Interviewer: The starting design is a nanobody against a MafI family immunity protein from Actinomycetes.

Target: MIRPEVADFTALGKLPSEDGEPDEALEEAVERAGALLDLIERPVTDEEAHALADCFGDDECFGVAWVLLHLIETAPHAREDQPEAARRWRDGLTSQYSRRRS

Starting nanobody: QLQLQESGPGLVKPSETLSLTCTVSGGSVRTYIYAWGWIRQPPGKGLEWIGHIYMTERTEYNPSLENRVTISVDTSKNQFSLKLSSVTAADTAVYYCARFYRKTGRETHRGQGTLVTVSS

Predicted starting complex, target first:
């Protein structure tokens, strides 16, 4: 069962990119996504974690993507059955961080 | 209209902690796109960035101050704050709270400033 507050977040689709100039539409989209995530009480179910994992975009989305990842990681089987999309996002970001910091 | 207002003691004794609060109105301190922070201008000198804090409570501080500085946020009061420990006369300055675009560090808004004097 997916809780209504989880469905509300996933209905937004993929998180917007932080790459580019901020405008009113971007600010509203990012802040709304963060606000909806804040309404989701932890832990999530394994089903909810898989639905949430479809919402990763291409970057950190001003930090919202990290909140999303940590929420997914609260699922009962997150360590042994982590959604592939979440794993790929984290792995890609780690490579980006290494290049940027070096 | 977003507005930032500094508050706190204007006089602090050497070795004590400087403590300031910034009240945000016309907008929410809860923001992912921006960071909240502090800058200062000692008498006769240029602006010096102190640090800023993100919604996730991650902080970045000026390396010259980082061992003495704490910036925090209180979302229930729509405020953020500065604590600078072990102050000396060199910390006498006009202190400003400000909002920065996190991607570039560009200042988008700044308070009116408050003079803090460190004196016996």
């Amino acid at each position: 069962m997916i809780r209504p507050e989880v469905a509300d977040f996933t209905a937004l689709g993929k998180l917007p990119s932080e790459d580019g100039e901020p405008d009113e539409a971007l600010e509203e989209a990012v802040e709304r996504a963060g606000a909806l995530l804040d309404l989701i009480e932890r832990p999530v179910t394994d089903e909810e974690a898989h639905a949430l994992a479809d919402c990763f975009g291409d970057d950190e989305c001003f930090g919202v993507a990290w909140v999303l990842l940590h929420l997914i990681e609260t699922a009962p089987h997150a360590r042994e059955d982590q959604p592939e999309a979440a794993r790929r996002w984290r792995d890609g970001l780690t490579s980006q961080y290494s290049r940027r910091r070096s | 209209q977003l507005q930032l207002q500094e508050s706190g003691p204007g006089l602090v004794k050497p070795s004590e902690t400087l403590s300031l609060t910034c009240t945000v109105s016309g907008g929410s301190v809860r923001t992912y796109i921006y960071a909240w922070g502090w800058i200062r201008q000692p008498p006769g000198k240029g602006l010096e960035w102190i640090g800023h804090i993100y919604m996730t409570e991650r902080t970045e501080y000026n390396p010259s101050l980082e061992n003495r500085v704490t910036i925090s946020v209180d979302t229930s009061k729509n405020q953020f704050s500065l604590k600078l420990s072990s102050v000396t006369a060199a910390d006498t300055a006009v202190y400003y709270c400000a909002r920065f675009y996190r991607k570039t560090g560009r200042e988008t808004h700044r308070g009116q400033g408050t003079l803090v004097t460190v004196s016996s």

How does it sit?

Designer: The structures and effects on binding discussed here are all computed, not measured. Numbering runs sequentially along each chain, without an antibody scheme.

The nanobody's CDR1 loop lies against a helical, acidic surface. Its Arg30 pairs with target Asp38, while its Thr31 and Tyr34 hydrogen-bond to Glu31 and Glu27. Binder Tyr32 and Ile33 cover a hydrophobic patch including Val30, Phe62, Val64 and Val67. In CDR3, Tyr101, Arg102 and Lys103 meet target loops around Glu18, Pro22 and Phe62.

Interviewer: What does the first step, K103N, do?

Designer: Predicted binding is stronger, and this becomes the baseline. Lysine only rests against target Glu18 and Phe62, whereas asparagine hydrogen-bonds to the backbone of Glu18 and Gly20. A short amide seems well suited to that loop. Binder Arg106 also gains a salt bridge to Glu21, although Thr31 loses its hydrogen bond.

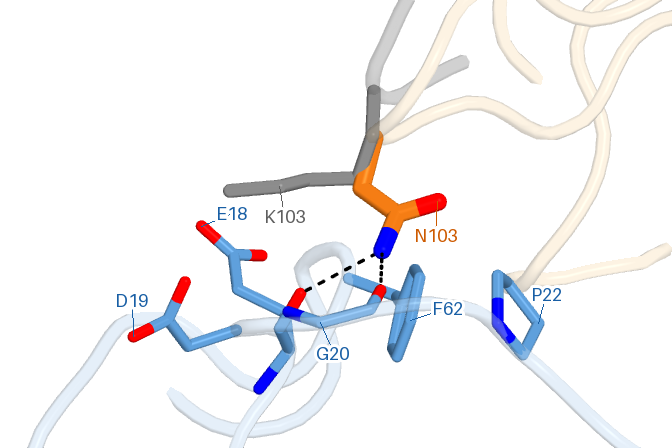
K103N, with the old side chain gray, the new one orange, and target Glu18, Asp19, Gly20, Pro22 and Phe62 blue. The close-ups each come from a single predicted structure, whose polar contacts are dashed; some don't hold up in repeat predictions, and the text doesn't count them.

Interviewer: And T31K/T104A?

Designer: Predicted affinity rises, so both are carried forward. Binder position 31 trades contact with target Glu31 for a salt bridge to Glu27. In CDR3, Thr104 only grazes the target, and alanine makes no lasting contact. The nanobody also shifts, and neither substitution can be credited alone.

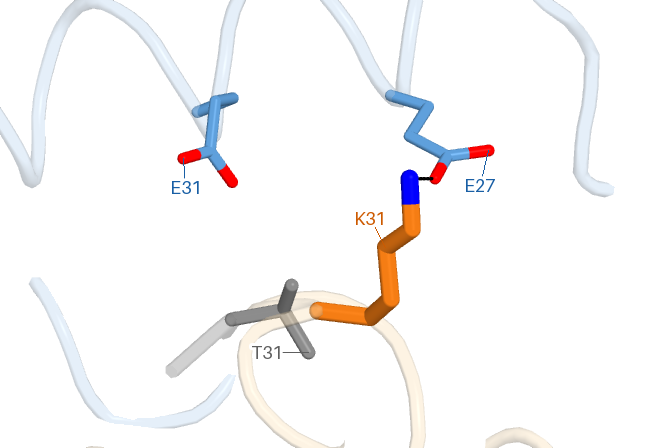
T31K beside target Glu27 and Glu31.

Interviewer: What about I33F in CDR1?

Designer: It is predicted to improve binding and joins the baseline. Phenylalanine keeps isoleucine's contacts with target Glu27, Val30 and Phe62 and also reaches Pro22 and Leu26, probably filling this largely nonpolar site better. Its backbone bonds to Glu31. The pose moves again, restoring binder Tyr34's hydrogen bond to Glu27 while Lys31 loses its salt bridge.

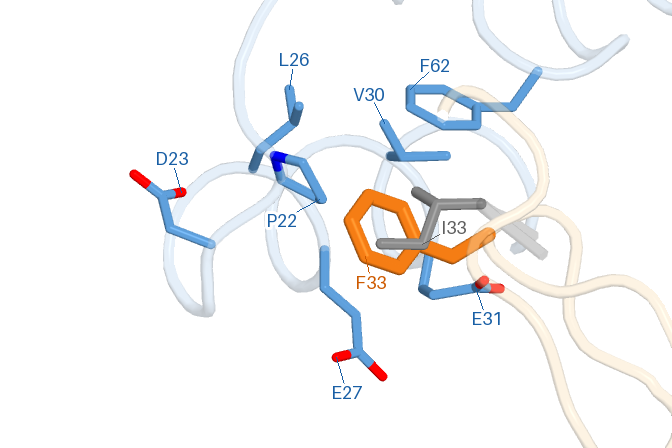
I33F among target Pro22, Leu26, Glu27, Val30 and Phe62.

Interviewer: How does Y101R in CDR3 fare?

Designer: Predicted binding is much weaker, so tyrosine stays. Either residue lies against target Pro22, but with arginine, binder Arg102 and Asn103 lose their bonds to the backbone of Phe62 and Gly20. New salt bridges elsewhere do not compensate. The tyrosine ring may help position CDR3.

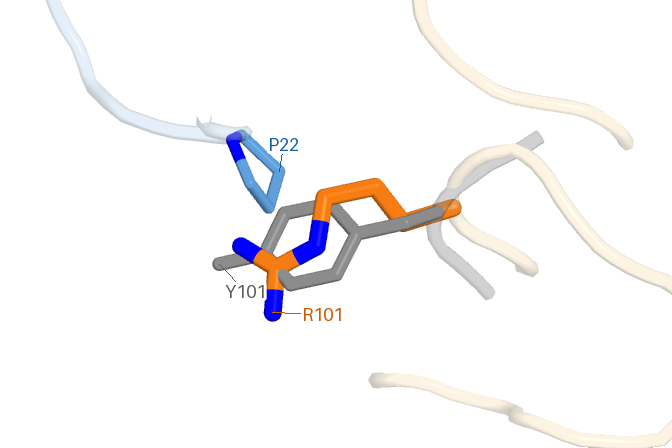
Y101R next to target Pro22.

Interviewer: What happens with A104T?

Designer: This is expected to be a stronger binder, and it becomes the baseline. The restored threonine touches target Pro22, as alanine does in the current pose, and binder Arg30 regains its salt bridge to Asp38. The branched side chain might steady the loop, but the local contacts do not explain the gain.

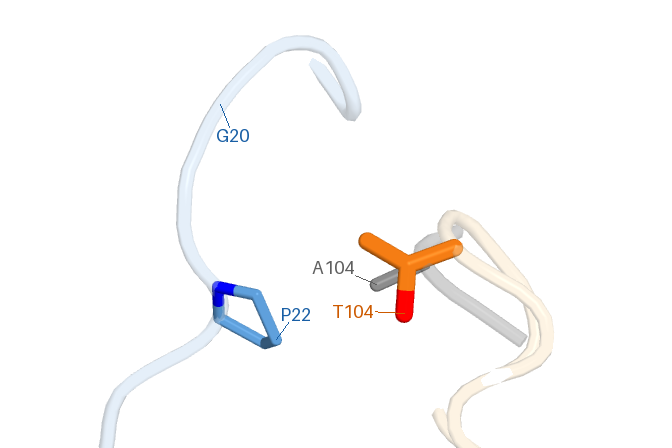
A104T near target Gly20 and Pro22.

Interviewer: And F33H?

Designer: Predicted affinity falls sharply, and the baseline stands. Histidine still meets target Leu26, Glu27 and Phe62 but loses Pro22 and Val30. A smaller, more polar ring seems a poor match for those hydrocarbon side chains.

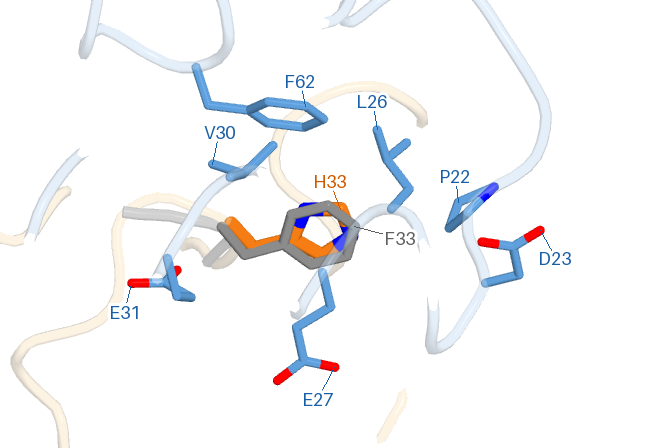
F33H with target Pro22, Leu26, Glu27, Val30 and Phe62.

Interviewer: What comes of Y32M/F33W?

Designer: The pair is predicted to impair binding severely and is dropped. In the baseline, binder Tyr32 lies across Glu31, Gly34, Val64 and Val67 and hydrogen-bonds to Asp38. The variant cannot be placed reliably, so its contacts are unknown. Losing the tyrosine, crowding the neighboring site with tryptophan, or both could be responsible.

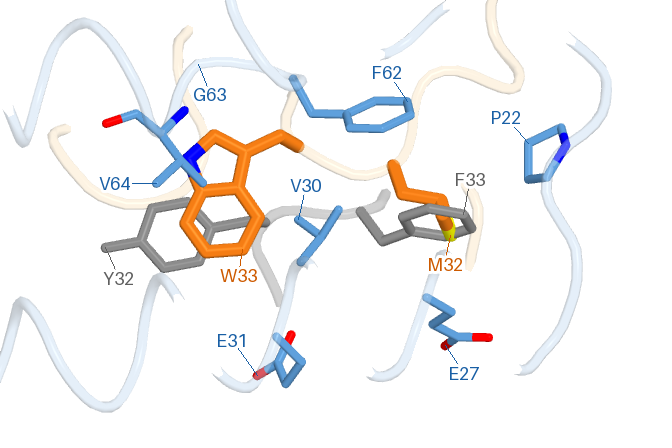
Y32M/F33W with target Pro22, Val30, Glu31, Phe62 and Val64.

Interviewer: What does Y101R do now that the binder has Thr104?

Designer: It again gives far weaker predicted binding and is not kept. Arginine maintains contact with target Pro22, but binder Asn103 loses its bond to Gly20, Thr104 leaves Pro22, and Arg106 separates from Glu21. The disturbance appears to spread along CDR3.

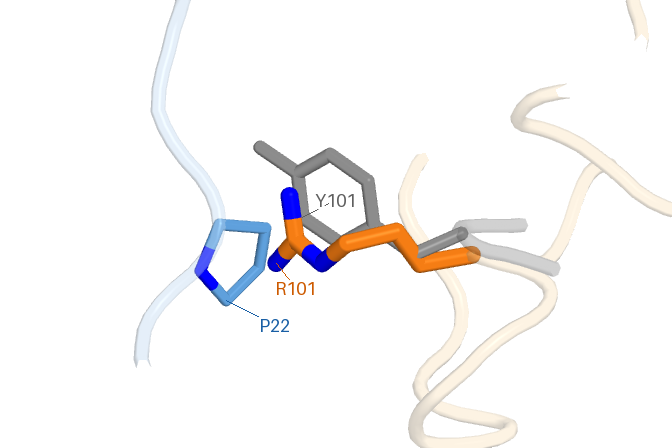
Y101R alongside target Pro22.

Interviewer: How about F33L?

Designer: Predicted affinity falls, so phenylalanine remains. Leucine holds on to target Glu27, Val30 and Phe62 but misses Pro22 and Leu26, and binder Tyr32 loses its bond to Asp38. As with isoleucine, being hydrophobic seems to meet only part of the need, with the ring supplying extra reach.

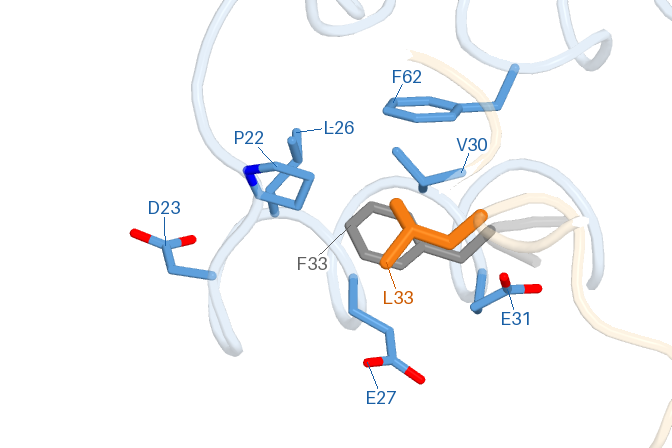
F33L amid target Pro22, Leu26, Glu27, Val30 and Phe62.

Interviewer: What is the effect of Y32N?

Designer: It is expected to be a much weaker binder and is set aside. No dependable pose emerges. Asparagine can hydrogen-bond, but is probably too short and polar to cover target Val64 and Val67 while reaching Asp38, as tyrosine does.

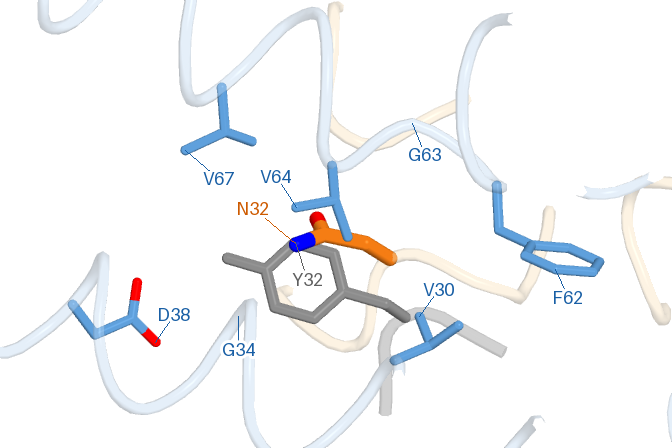
Y32N with target Gly34, Asp38, Val64 and Val67.

Interviewer: And the step F33Y/T104V?

Designer: Predicted binding is weaker, and neither is adopted. Tyrosine keeps phenylalanine's contacts and adds a hydrogen bond to the backbone of target Asp23, while valine touches Pro22 as threonine does. The contacts leave the decline unexplained. Burying a hydroxyl at binder position 33 or removing one at 104 could each carry a cost.

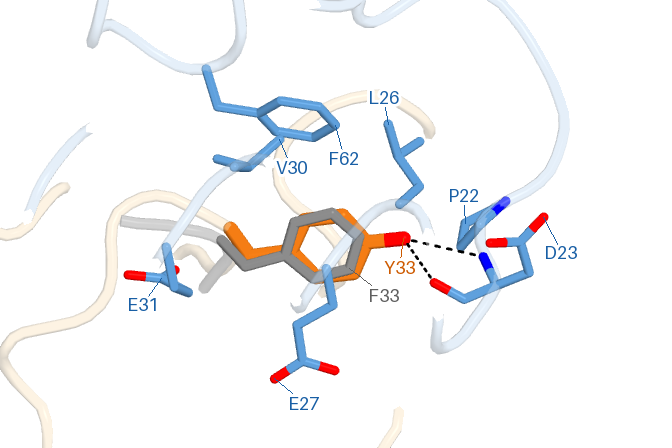
F33Y near target Pro22, Asp23, Leu26, Val30 and Phe62.

Interviewer: What about Y34F in CDR1?

Designer: Predicted affinity is essentially unchanged, and the baseline keeps tyrosine. The hydrogen bond to target Glu27 disappears while the ring stays against that residue, suggesting that the hydroxyl adds little.

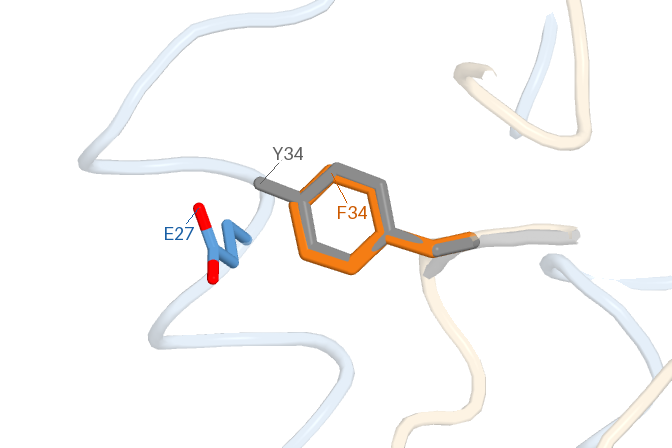
Y34F beside target Glu27.

Interviewer: And R30K, in the same loop?

Designer: Predicted binding is about the same, and arginine stays. Lysine gives up the salt bridge to target Asp38 and merely brushes Glu31. That bridge seems dispensable, perhaps because water competes for the charges.

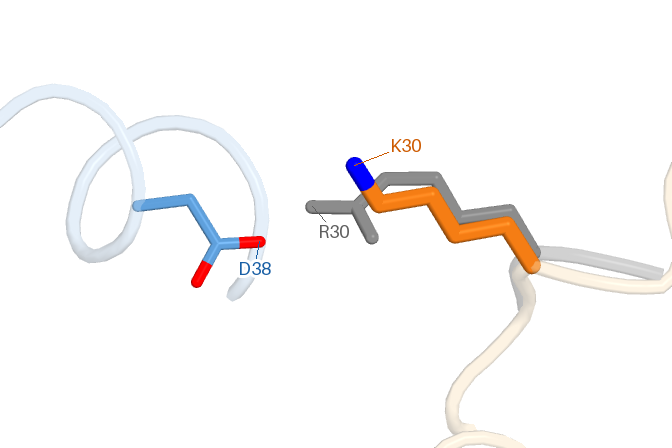
R30K with target Asp38.

Interviewer: How does K31H turn out?

Designer: It is predicted to impair binding, so lysine is retained. Both lean on target Glu31, and histidine even adds a hydrogen bond to it, so the contacts offer no clear cause. Lysine's positive charge may suit this acidic surface better than a mostly neutral ring.

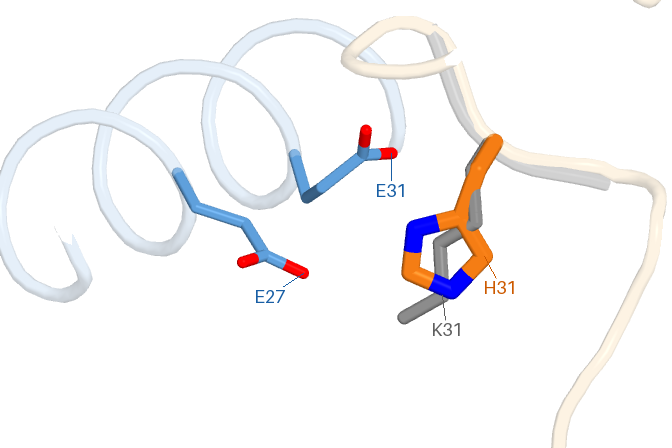
K31H near target Glu27 and Glu31.

Interviewer: What does N103K do?

Designer: Predicted affinity falls steeply, and asparagine stays. Lysine forms a salt bridge with target Glu18 but loses the hydrogen bonds to the backbone of Glu18 and Gly20. Together with the first step, this suggests that fitting the backbone matters more here than pairing charges.

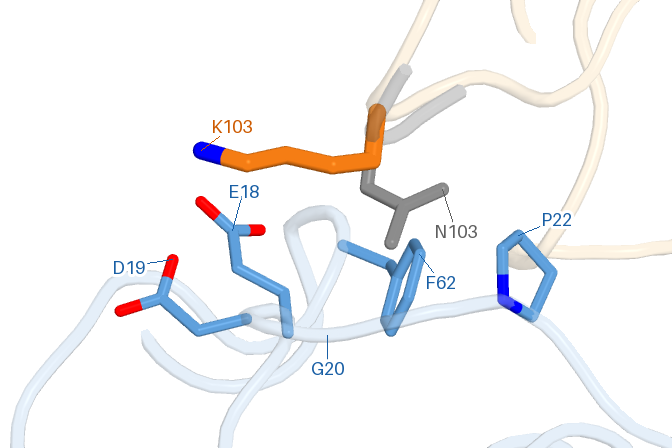
N103K with target Glu18, Gly20 and Phe62.

Interviewer: And Y101R/T104D?

Designer: Predicted binding is far weaker, leaving the baseline in place. Arginine still meets target Pro22, but aspartate scarcely reaches it. Binder Asn103 loses its bond to Gly20, and Arg106 its bridge to Glu21. Y101R alone produces those losses too, so aspartate's own effect is unclear.

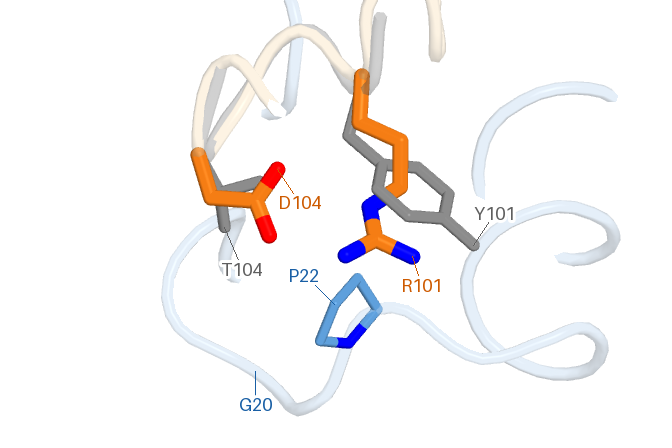
Y101R/T104D beside target Gly20 and Pro22.

Interviewer: Which design comes out best overall?

Designer: The one carrying T31K/I33F/K103N, with position 104 back to threonine. Its predicted binding is much stronger than the starting design's, and its interface is modelled with confidence.

Final nanobody: QLQLQESGPGLVKPSETLSLTCTVSGGSVRKYFYAWGWIRQPPGKGLEWIGHIYMTERTEYNPSLENRVTISVDTSKNQFSLKLSSVTAADTAVYYCARFYRNTGRETHRGQGTLVTVSS

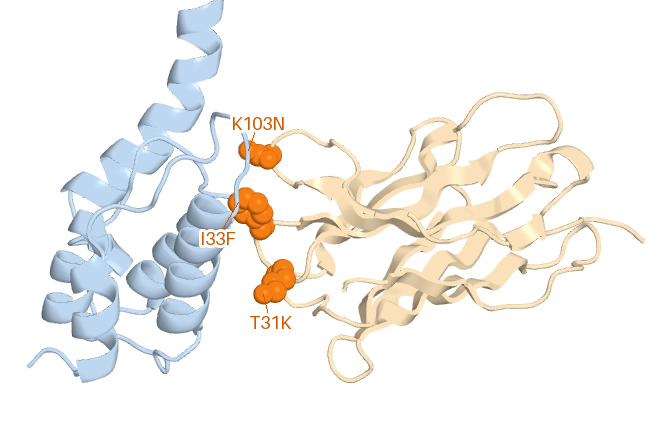
The whole final complex, with the target pale blue, the binder pale orange and the T31K/I33F/K103N side chains as orange spheres.

Interviewer: So what does this target want from a binder?

Designer: The predictions favor an aromatic core in CDR1: Tyr32 spanning target Val64, Val67 and Asp38, and Phe33 filling the site between Pro22, Leu26, Val30 and Phe62. In CDR3, they favor Tyr101 and Thr104 against target Pro22, and the short amide of Asn103 bonded to the loop backbone, with binder Arg102 and Arg106 engaging Phe62 and Glu21. Lysine is preferred to histidine at binder position 31, while positions 30 and 34 tolerate conservative substitutions.

They argue against a small polar residue at binder position 32, a smaller or more polar one at 33, arginine at 101 and lysine at 103. Although the target is acidic, close packing and hydrogen bonds to its backbone appear to count for more than added salt bridges.